User: The target is a KH type-2 domain-containing protein from unclassified Candidatus Pelagibacter: MSKSKFFAEITREAIFRFTNQEIPYQTNVITQKVIRTKSVKIYQNLVVKNKNQQRIIIGKSGKMLKLIGQYSRKQLEEILKSKVHLFLNVIVGN

The starting nanobody, numbered sequentially, is: DVQLQASGGGSVQAGGSLRLSCVASQNIIGKYFLGWYRQVPGSQRERVALIFGDTTAYAGSVEGRFTISRDNAKNSIYLQMNNLKPEDSAVYYCRALRGRIYWGQGTQVTVSS

Predicted structure:
Amino acid sequence: MSKSKFFAEITREAIFRFTNQEIPYQTNVITQKVIRTKSVKIYQNLVVKNKNQQRIIIGKSGKMLKLIGQYSRKQLEEILKSKVHLFLNVIVGN
Amino acid sequence: DVQLQASGGGSVQAGGSLRLSCVASQNIIGKYFLGWYRQVPGSQRERVALIFGDTTAYAGSVEGRFTISRDNAKNSIYLQMNNLKPEDSAVYYCRALRGRIYWGQGTQVTVSS
């Protein structure tokens, strides 16, 4: 498994931990880029089926997405042994 | 291992209020992703409310009616449930998550019309 796919699976697990029903199964996580400097910057798209699922994953004022991101970032920091900055974007797929 | 003790369930009429408590066996505040889940027989547990640090999130069906909070000194989280509806009737569980999931015992909430 590529590192890009591995990072995506860490975030997919976070989605499983914080959402219900079919959302985890219908969300695709794609790592767009990884930039390594003093820290590791990871950019990921969460591709959801429709706008209703987008609203659920983002949550009111972005609070659900913040929790998902905090969990995934902490897991990634433990694995990479480095400071991680995780940037998530939720988009509706065609 | 983290042990969680949930309490505060009971019977109440629609429109009423209840406050659930969950006490942990060790210091969990700020270290664990915490939350309340509920389950009706025959269904999977569903998320009600989550808290980590200063961030909270709620299921849409309880937003504006339920409030999750914490007390660091008592190593506890709470769920204040206002304007209760019959569909809120369920067994409520607290959950702690840090790599591994830990569940508390359930506490029954029954809301009558």
């Amino acid at each position: 498994m590529s590192k890009s796919k591995f990072f995506a699976e860490i975030t997919r697990e976070a989605i499983f931990r914080f959402t219900n029903q079919e959302i985890p199964y219908q969300t695709n996580v794609i790592t767009q880029k990884v930039i390594r400097t003093k820290s590791v910057k990871i950019y990921q798209n969460l591709v959801v089926k429709n706008k209703n699922q987008q609203r659920i994953i983002i949550g009111k004022s972005g609070k659900m997405l913040k929790l998902i991101g905090q969990y995934s970032r902490k897991q990634l920091e433990e694995i990479l042994k480095s400071k991680v900055h995780l940037f998530l974007n939720v988009i509706v797929g065609n | 291992d983290v042990q969680l003790q949930a309490s505060g369930g009971g019977s109440v009429q629609a429109g009423g209020s209840l406050r659930l408590s969950c006490v942990a066996s060790q210091n969990i505040i700020g270290k664990y992703f915490l939350g309340w889940y509920r389950q009706v027989p025959g269904s999977q547990r569903e998320r009600v409310a989550l808290i980590f640090g200063d961030t909270t999130a709620y299921a849409g069906s309880v937003e504006g009616r339920f409030t999750i909070s914490r007390d660091n000194a008592k190593n506890s989280i709470y769920l204040q449930m206002n304007n209760l509806k019959p569909e809120d009737s369920a067994v409520y569980y607290c959950r702690a998550l840090r790599g591994r999931i830990y569940w508390g015992q359930g506490t029954q909430v029954t809301v009558s019309s």

Expert: All structures and changes in binding here are predictions, not measurements.

User: The first trial makes p.Phe33Glu, p.Leu50Phe and p.Ile101Tyr in the binder. Phe33 in CDR1 touches target Phe18, Gln70, Tyr71 and Lys74; Leu50 in CDR2 touches target Phe18, Met64 and Leu67; Ile101 in CDR3 touches target Arg17. Does the variant bind better?

Expert: No, it is predicted to bind far worse, with no reliable pose. Burying a charge against aromatic rings may hurt, but the mutations are not separated.

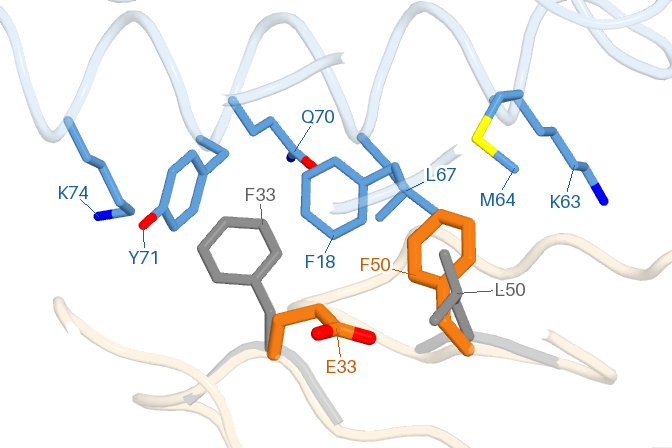
Mutations p.Phe33Glu and p.Leu50Phe are overlaid on the earlier pose near target Phe18 and Tyr71, with old side chains gray, new ones orange and target residues blue. Throughout, dashed lines are the polar contacts of just the one model drawn; the discussion ignores those that don't recur across predictions.

User: Binder Phe52 rests against target Gln70 and Lys74, and Leu97 against target Arg17, Phe18 and Tyr71. Is binding diminished with p.Phe33Tyr, p.Leu50Tyr, p.Phe52Tyr and p.Leu97Pro?

Expert: Yes, predicted binding is greatly diminished, and the binder's placement is uncertain. The tyrosines might crowd the interface, or proline might distort CDR3.

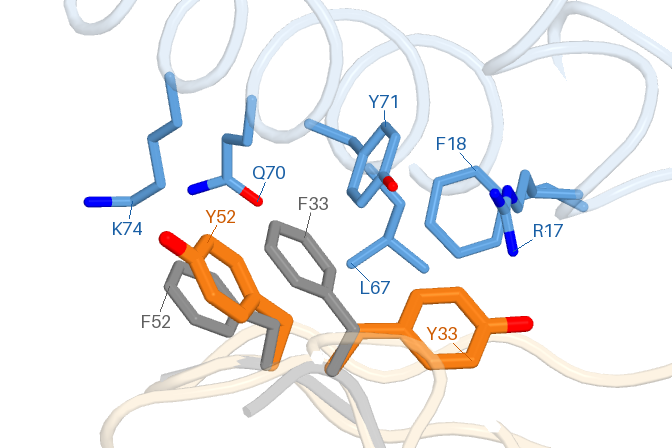
Mutations p.Phe33Tyr and p.Phe52Tyr are overlaid on the earlier pose near target Gln70 and Tyr71.

User: Does p.Phe33Trp alone, enlarging the ring against target Phe18 and Tyr71, strengthen, weaken or preserve binding?

Expert: It strengthens binding, by this estimate, giving the best design so far. Trp33 keeps the same partners. Binder Arg98 gains a salt bridge to target Glu78, while Phe52 leaves target Lys74. The benefit may come from this rearrangement rather than from size itself.

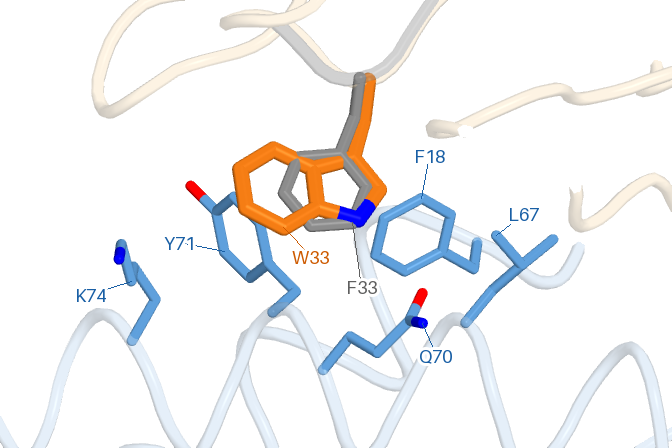
Mutation p.Phe33Trp is shown with target Phe18, Gln70, Tyr71 and Lys74.

User: The backbone of binder Gly99 now hydrogen-bonds to target Arg17 and Tyr71. Label p.Leu50Pro, p.Leu97Phe, p.Gly99Asn and p.Ile101Leu together as gain, loss or neutral.

Expert: A large predicted loss, without a dependable pose. Proline may disrupt the strand at position 50, and CDR3 may need glycine's flexibility.

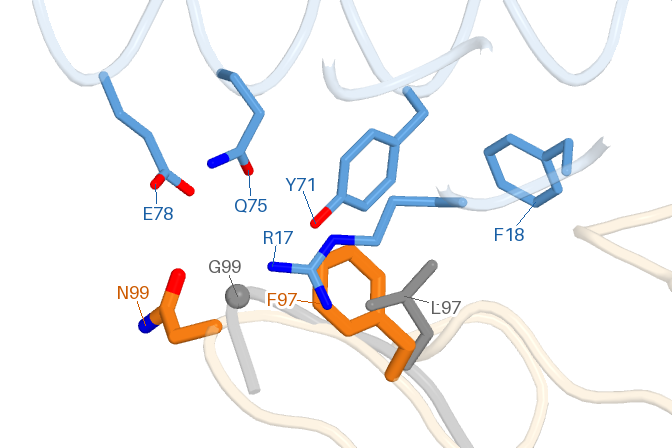
Mutations p.Leu97Phe and p.Gly99Asn are overlaid on the earlier pose near target Arg17, Phe18 and Tyr71.

User: Binder Gly53 in CDR2 has no lasting target contact. Would p.Gly53Asp bind less well than the best design so far?

Expert: Yes, less well, as modelled. Aspartate finds no stable partner either, so the contacts do not explain the drop.

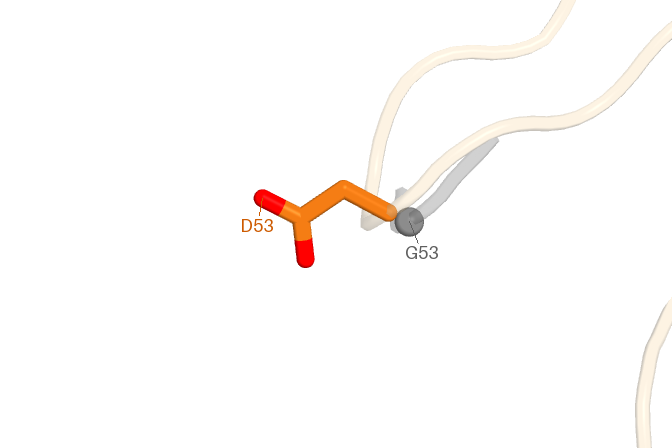
Mutation p.Gly53Asp is shown with no target residue close enough to draw.

User: Binder Thr55 lies against target Lys66 and Leu67, and Arg98 pairs with target Glu78. Is binding better with p.Leu50Lys, p.Thr55Met and p.Arg98Glu?

Expert: No, it is computed to be far worse, with no trustworthy pose. Lysine would bring charge into a hydrophobic patch, and glutamate could repel target Glu78.

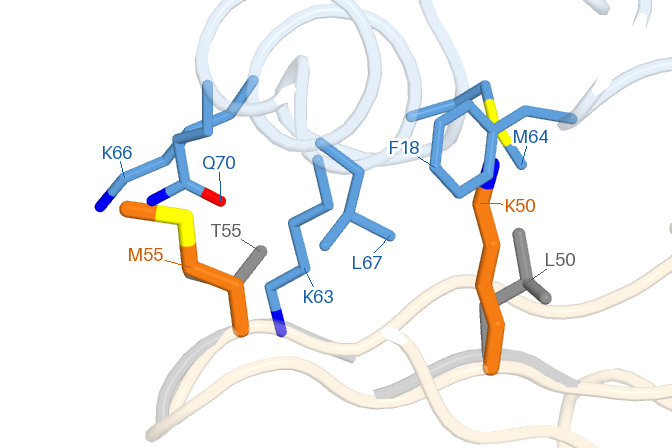
Mutations p.Thr55Met and p.Leu50Lys are overlaid on the earlier pose near target Met64, Lys66 and Leu67.

User: Binder Phe52 touches target Gln70, Thr56 grazes target Lys63 and Leu67, and Leu97 meets target Arg17, Phe18 and Tyr71. Is binding diminished with p.Phe52Thr, p.Thr56Phe and p.Leu97Ile?

Expert: Yes, predicted binding falls sharply. No clear pose emerges, so contacts cannot show which mutation is responsible.

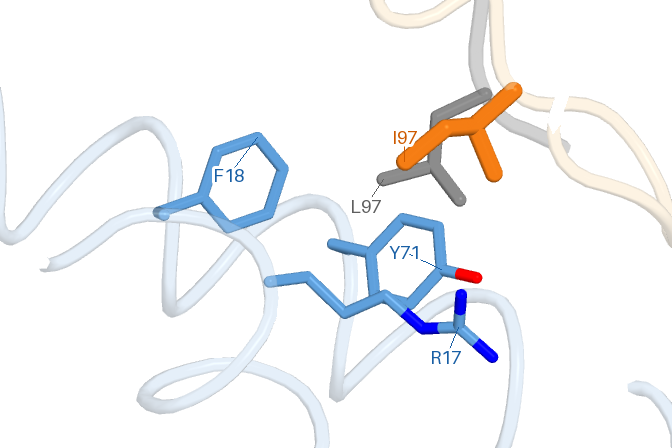
Mutation p.Leu97Ile is overlaid on the earlier pose near target Arg17, Phe18 and Tyr71.

User: Take p.Leu50Val, p.Thr56Ile, p.Leu97Phe and p.Ile101Ser, which replace both leucines on target Phe18 and the isoleucine on target Arg17. Do they strengthen, weaken or preserve binding?

Expert: They weaken it greatly, by this estimate, leaving the pose unresolved. Reshaping several nonpolar contacts at once probably spoils the fit.

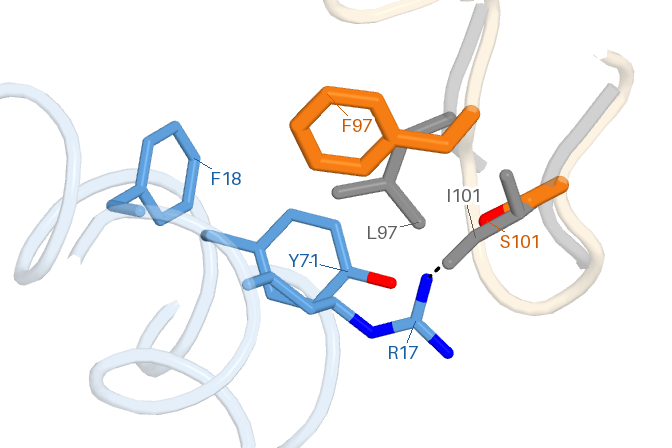
Mutations p.Leu97Phe and p.Ile101Ser are shown with target Arg17, Phe18 and Tyr71.

User: Is p.Thr55Asp, replacing the threonine against target Lys66 and Leu67, a gain, a loss or neutral?

Expert: A predicted loss. Asp55 forms a salt bridge with target Lys66 and a hydrogen bond with target Gln70, but leaves target Leu67. The new polar bonds may not repay the lost packing and the cost of stripping water from a charge.

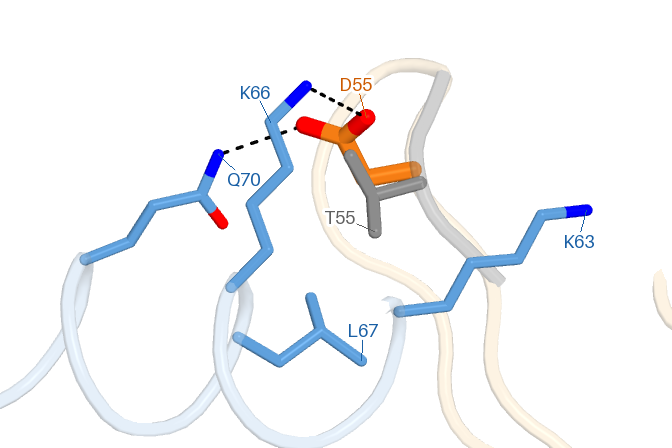
Mutation p.Thr55Asp is shown with target Lys66, Leu67 and Gln70.

User: Binder Leu50 reaches target Phe18, Met64 and Leu67. Would p.Leu50Val alone bind less well than the best design so far?

Expert: Yes, it is expected to bind less well. Valine keeps target Phe18 and Leu67 but misses Met64. The shorter side chain probably fills this hydrophobic patch less completely.

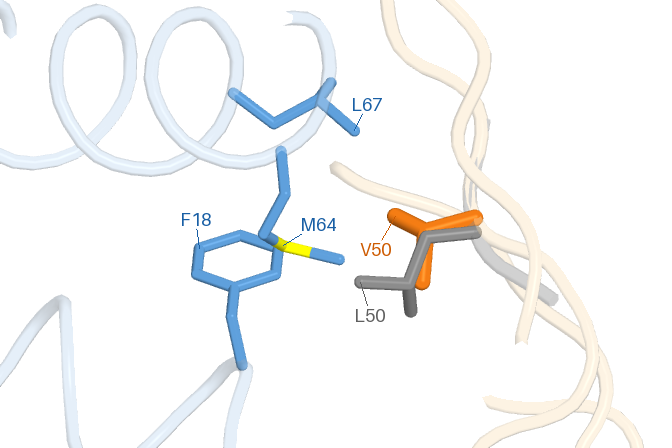
Mutation p.Leu50Val is shown with target Phe18, Met64 and Leu67.

User: Binder Gly30 has no regular partner, Trp33 covers target Phe18, Gln70, Tyr71 and Lys74, and Ala57 meets target Lys63 and Met64. Is binding better with p.Gly30Ser, p.Trp33Ala and p.Ala57Asp?

Expert: Yes, predicted binding is better, and all three carry forward. Ser30 stays free, Ala33 keeps target Phe18 and Tyr71, and Asp57 touches target Met64 and Leu67. Binder Phe52 gains target Tyr71 and Lys74, while Leu50 loses target Met64. Alanine may make room for Phe52, though no single mutation can be credited.

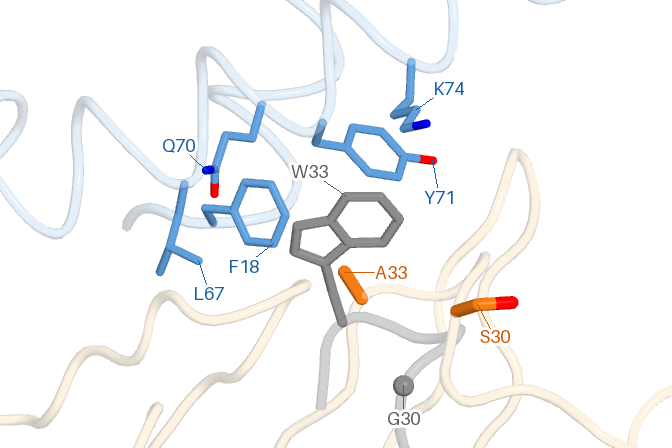
Mutations p.Trp33Ala and p.Gly30Ser are shown with target Phe18, Tyr71 and Lys74.

User: Binder Gly53 still lacks a consistent contact. Is binding diminished by p.Gly53Asp in this design?

Expert: No, predicted binding is about the same, and the mutation is not kept. Asp53 only brushes target Gln70. Its effect seems to depend on the surrounding residues.

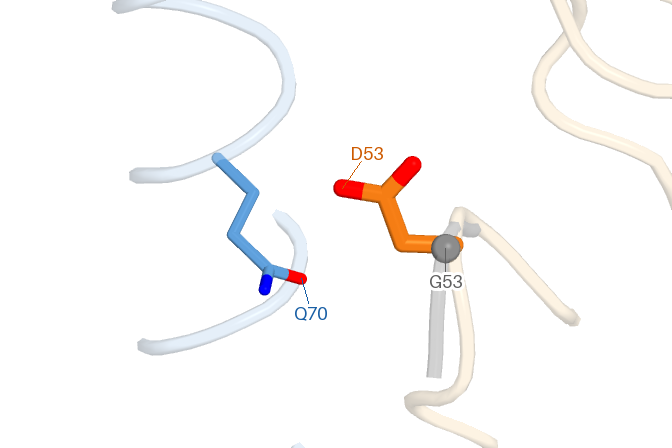
Mutation p.Gly53Asp is shown with target Gln70.

User: Consider p.Ile28Asn, p.Phe52Leu, p.Gly53Asp and p.Arg100Gly. Of these residues, only Phe52 holds steady contacts, with target Gln70, Tyr71 and Lys74. Do they strengthen, weaken or preserve binding?

Expert: They strengthen it, by this estimate, and all four join the best design so far. Leu52 keeps those partners, Asp53 forms a salt bridge with target Lys74, and framework Tyr37 gains a hydrogen bond to the backbone of target Arg17. Asn28 and Gly100 make no lasting contact. The smaller leucine may let aspartate reach the lysine, but that pairing is not isolated.

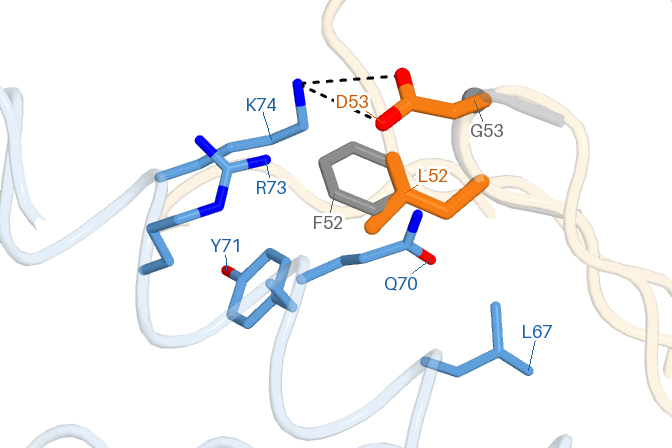
Mutations p.Phe52Leu and p.Gly53Asp are shown with target Gln70, Tyr71 and Lys74.

User: Binder Arg98 forms a salt bridge with target Glu78. Label p.Arg98Ile as gain, loss or neutral.

Expert: A large predicted loss. Ile98 finds no stable partner, and binder Gly99 loses its backbone hydrogen bond to target Tyr71. The charge pair probably also holds CDR3 in position.

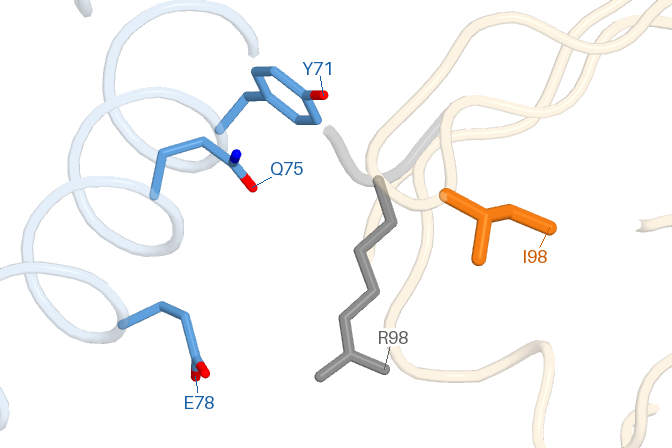
Mutation p.Arg98Ile is shown with target Tyr71, Gln75 and Glu78.

User: Binder Leu50 touches target Phe18 and Leu67, and Asp57 touches target Met64. Arg95 hydrogen-bonds to the backbone of target Arg17, and Gly99 to target Tyr71. Would a variant with p.Leu50Tyr, p.Asp57Trp, p.Arg95Tyr and p.Gly99Met bind less well?

Expert: Yes, far less well in the prediction, with no convincing pose. Four larger side chains may overcrowd the interface.

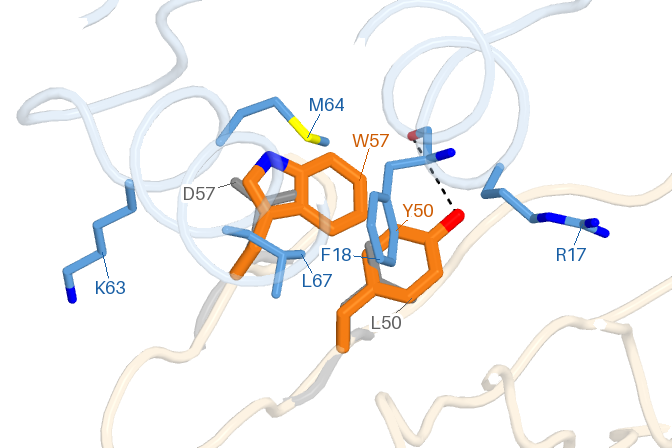
Mutations p.Leu50Tyr and p.Asp57Trp are shown with target Phe18, Met64 and Leu67.

User: Binder Lys31 has no fixed partner, Ala33 and Leu52 both meet target Tyr71, and Asp57 meets target Met64. Is binding better with p.Lys31Gln, p.Ala33Pro, p.Leu52Phe and p.Asp57Ala?

Expert: No, modelled binding is far worse, and the pose is uncertain. Phe52 and Ala57 were tolerated earlier, so proline distorting CDR1 is one suspect, though the surroundings have changed.

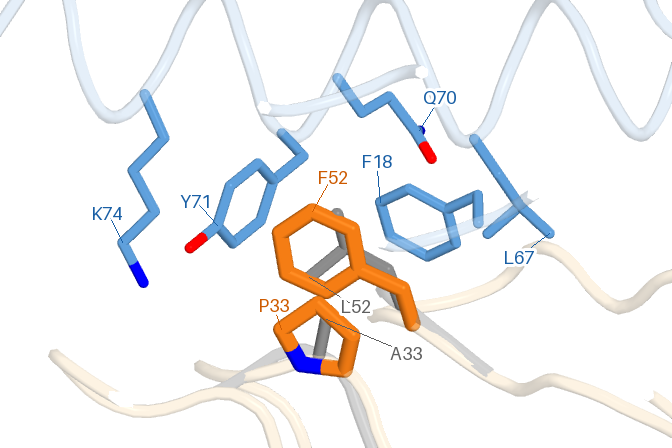
Mutations p.Leu52Phe and p.Ala33Pro are shown with target Phe18, Tyr71 and Lys74.

User: Binder Ala33, Leu52 and Gly99 all contact target Tyr71. Is binding diminished with p.Ala33Leu, p.Leu52Phe and p.Gly99Arg?

Expert: Yes, computed binding is greatly diminished, and the binder cannot be placed reliably. The larger residues may compete for space around that tyrosine.

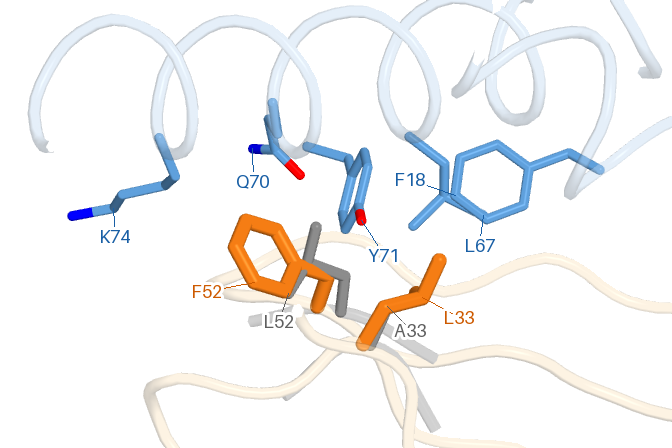
Mutations p.Leu52Phe and p.Ala33Leu are shown with target Phe18, Gln70 and Tyr71.

User: Binder Ala33 sits against target Phe18 and Tyr71. Does p.Ala33Arg strengthen, weaken or preserve binding?

Expert: It weakens binding greatly, by this estimate, leaving no credible pose. This site has accepted phenylalanine, tryptophan and alanine, so buried charge is a likely problem, perhaps along with crowding.

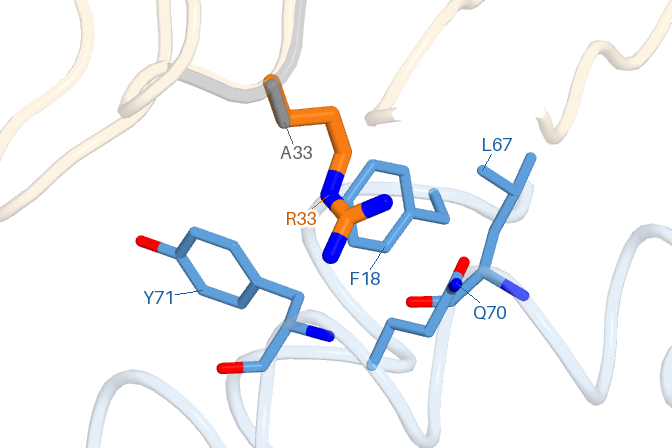
Mutation p.Ala33Arg is overlaid on the earlier pose near target Phe18 and Tyr71.

User: Which design is best overall?

Expert: The one carrying p.Ile28Asn, p.Gly30Ser, p.Phe33Ala, p.Phe52Leu, p.Gly53Asp, p.Ala57Asp and p.Arg100Gly. It is predicted to bind far better than the starting design, with moderate confidence in its interface.

Its sequence is: DVQLQASGGGSVQAGGSLRLSCVASQNNISKYALGWYRQVPGSQRERVALILDDTTDYAGSVEGRFTISRDNAKNSIYLQMNNLKPEDSAVYYCRALRGGIYWGQGTQVTVSS

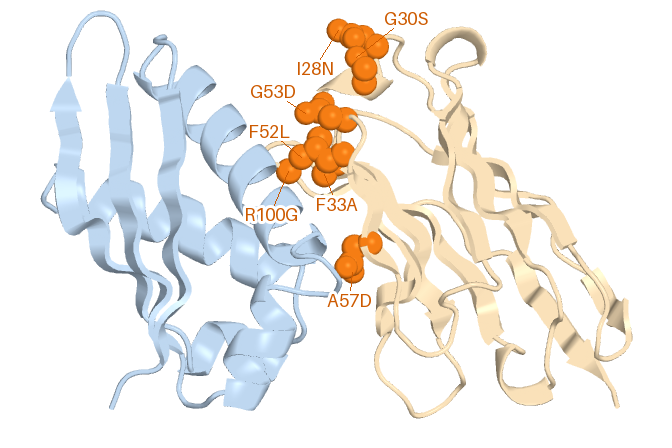
The whole final complex is shown with the target pale blue, the binder pale orange and side chains that differ from the start as orange spheres.

User: What does this target want from a binder?

Expert: The predictions favor nonpolar cover over the helical patch formed by target Phe18, Met64, Leu67 and Tyr71. On the binder, that means leucine rather than valine at 50, Ala33 alongside Leu52, and Leu97 retained, although position 97 changes only in combinations.

Around that core, they favor complementary charges: binder Arg98 with target Glu78 has the clearest support, while Asp53 pairs with target Lys74 and Glu63 with target Lys60. Threonine suits position 55 better than aspartate. The best design also keeps binder Tyr37, Arg95 and Ile101 on target Arg17, and Gly99 on target Tyr71.

They argue against charge at 33 and, less directly, against charge at 50, prolines at contact positions and several enlargements at once. A new salt bridge need not improve predicted binding if it costs nonpolar packing.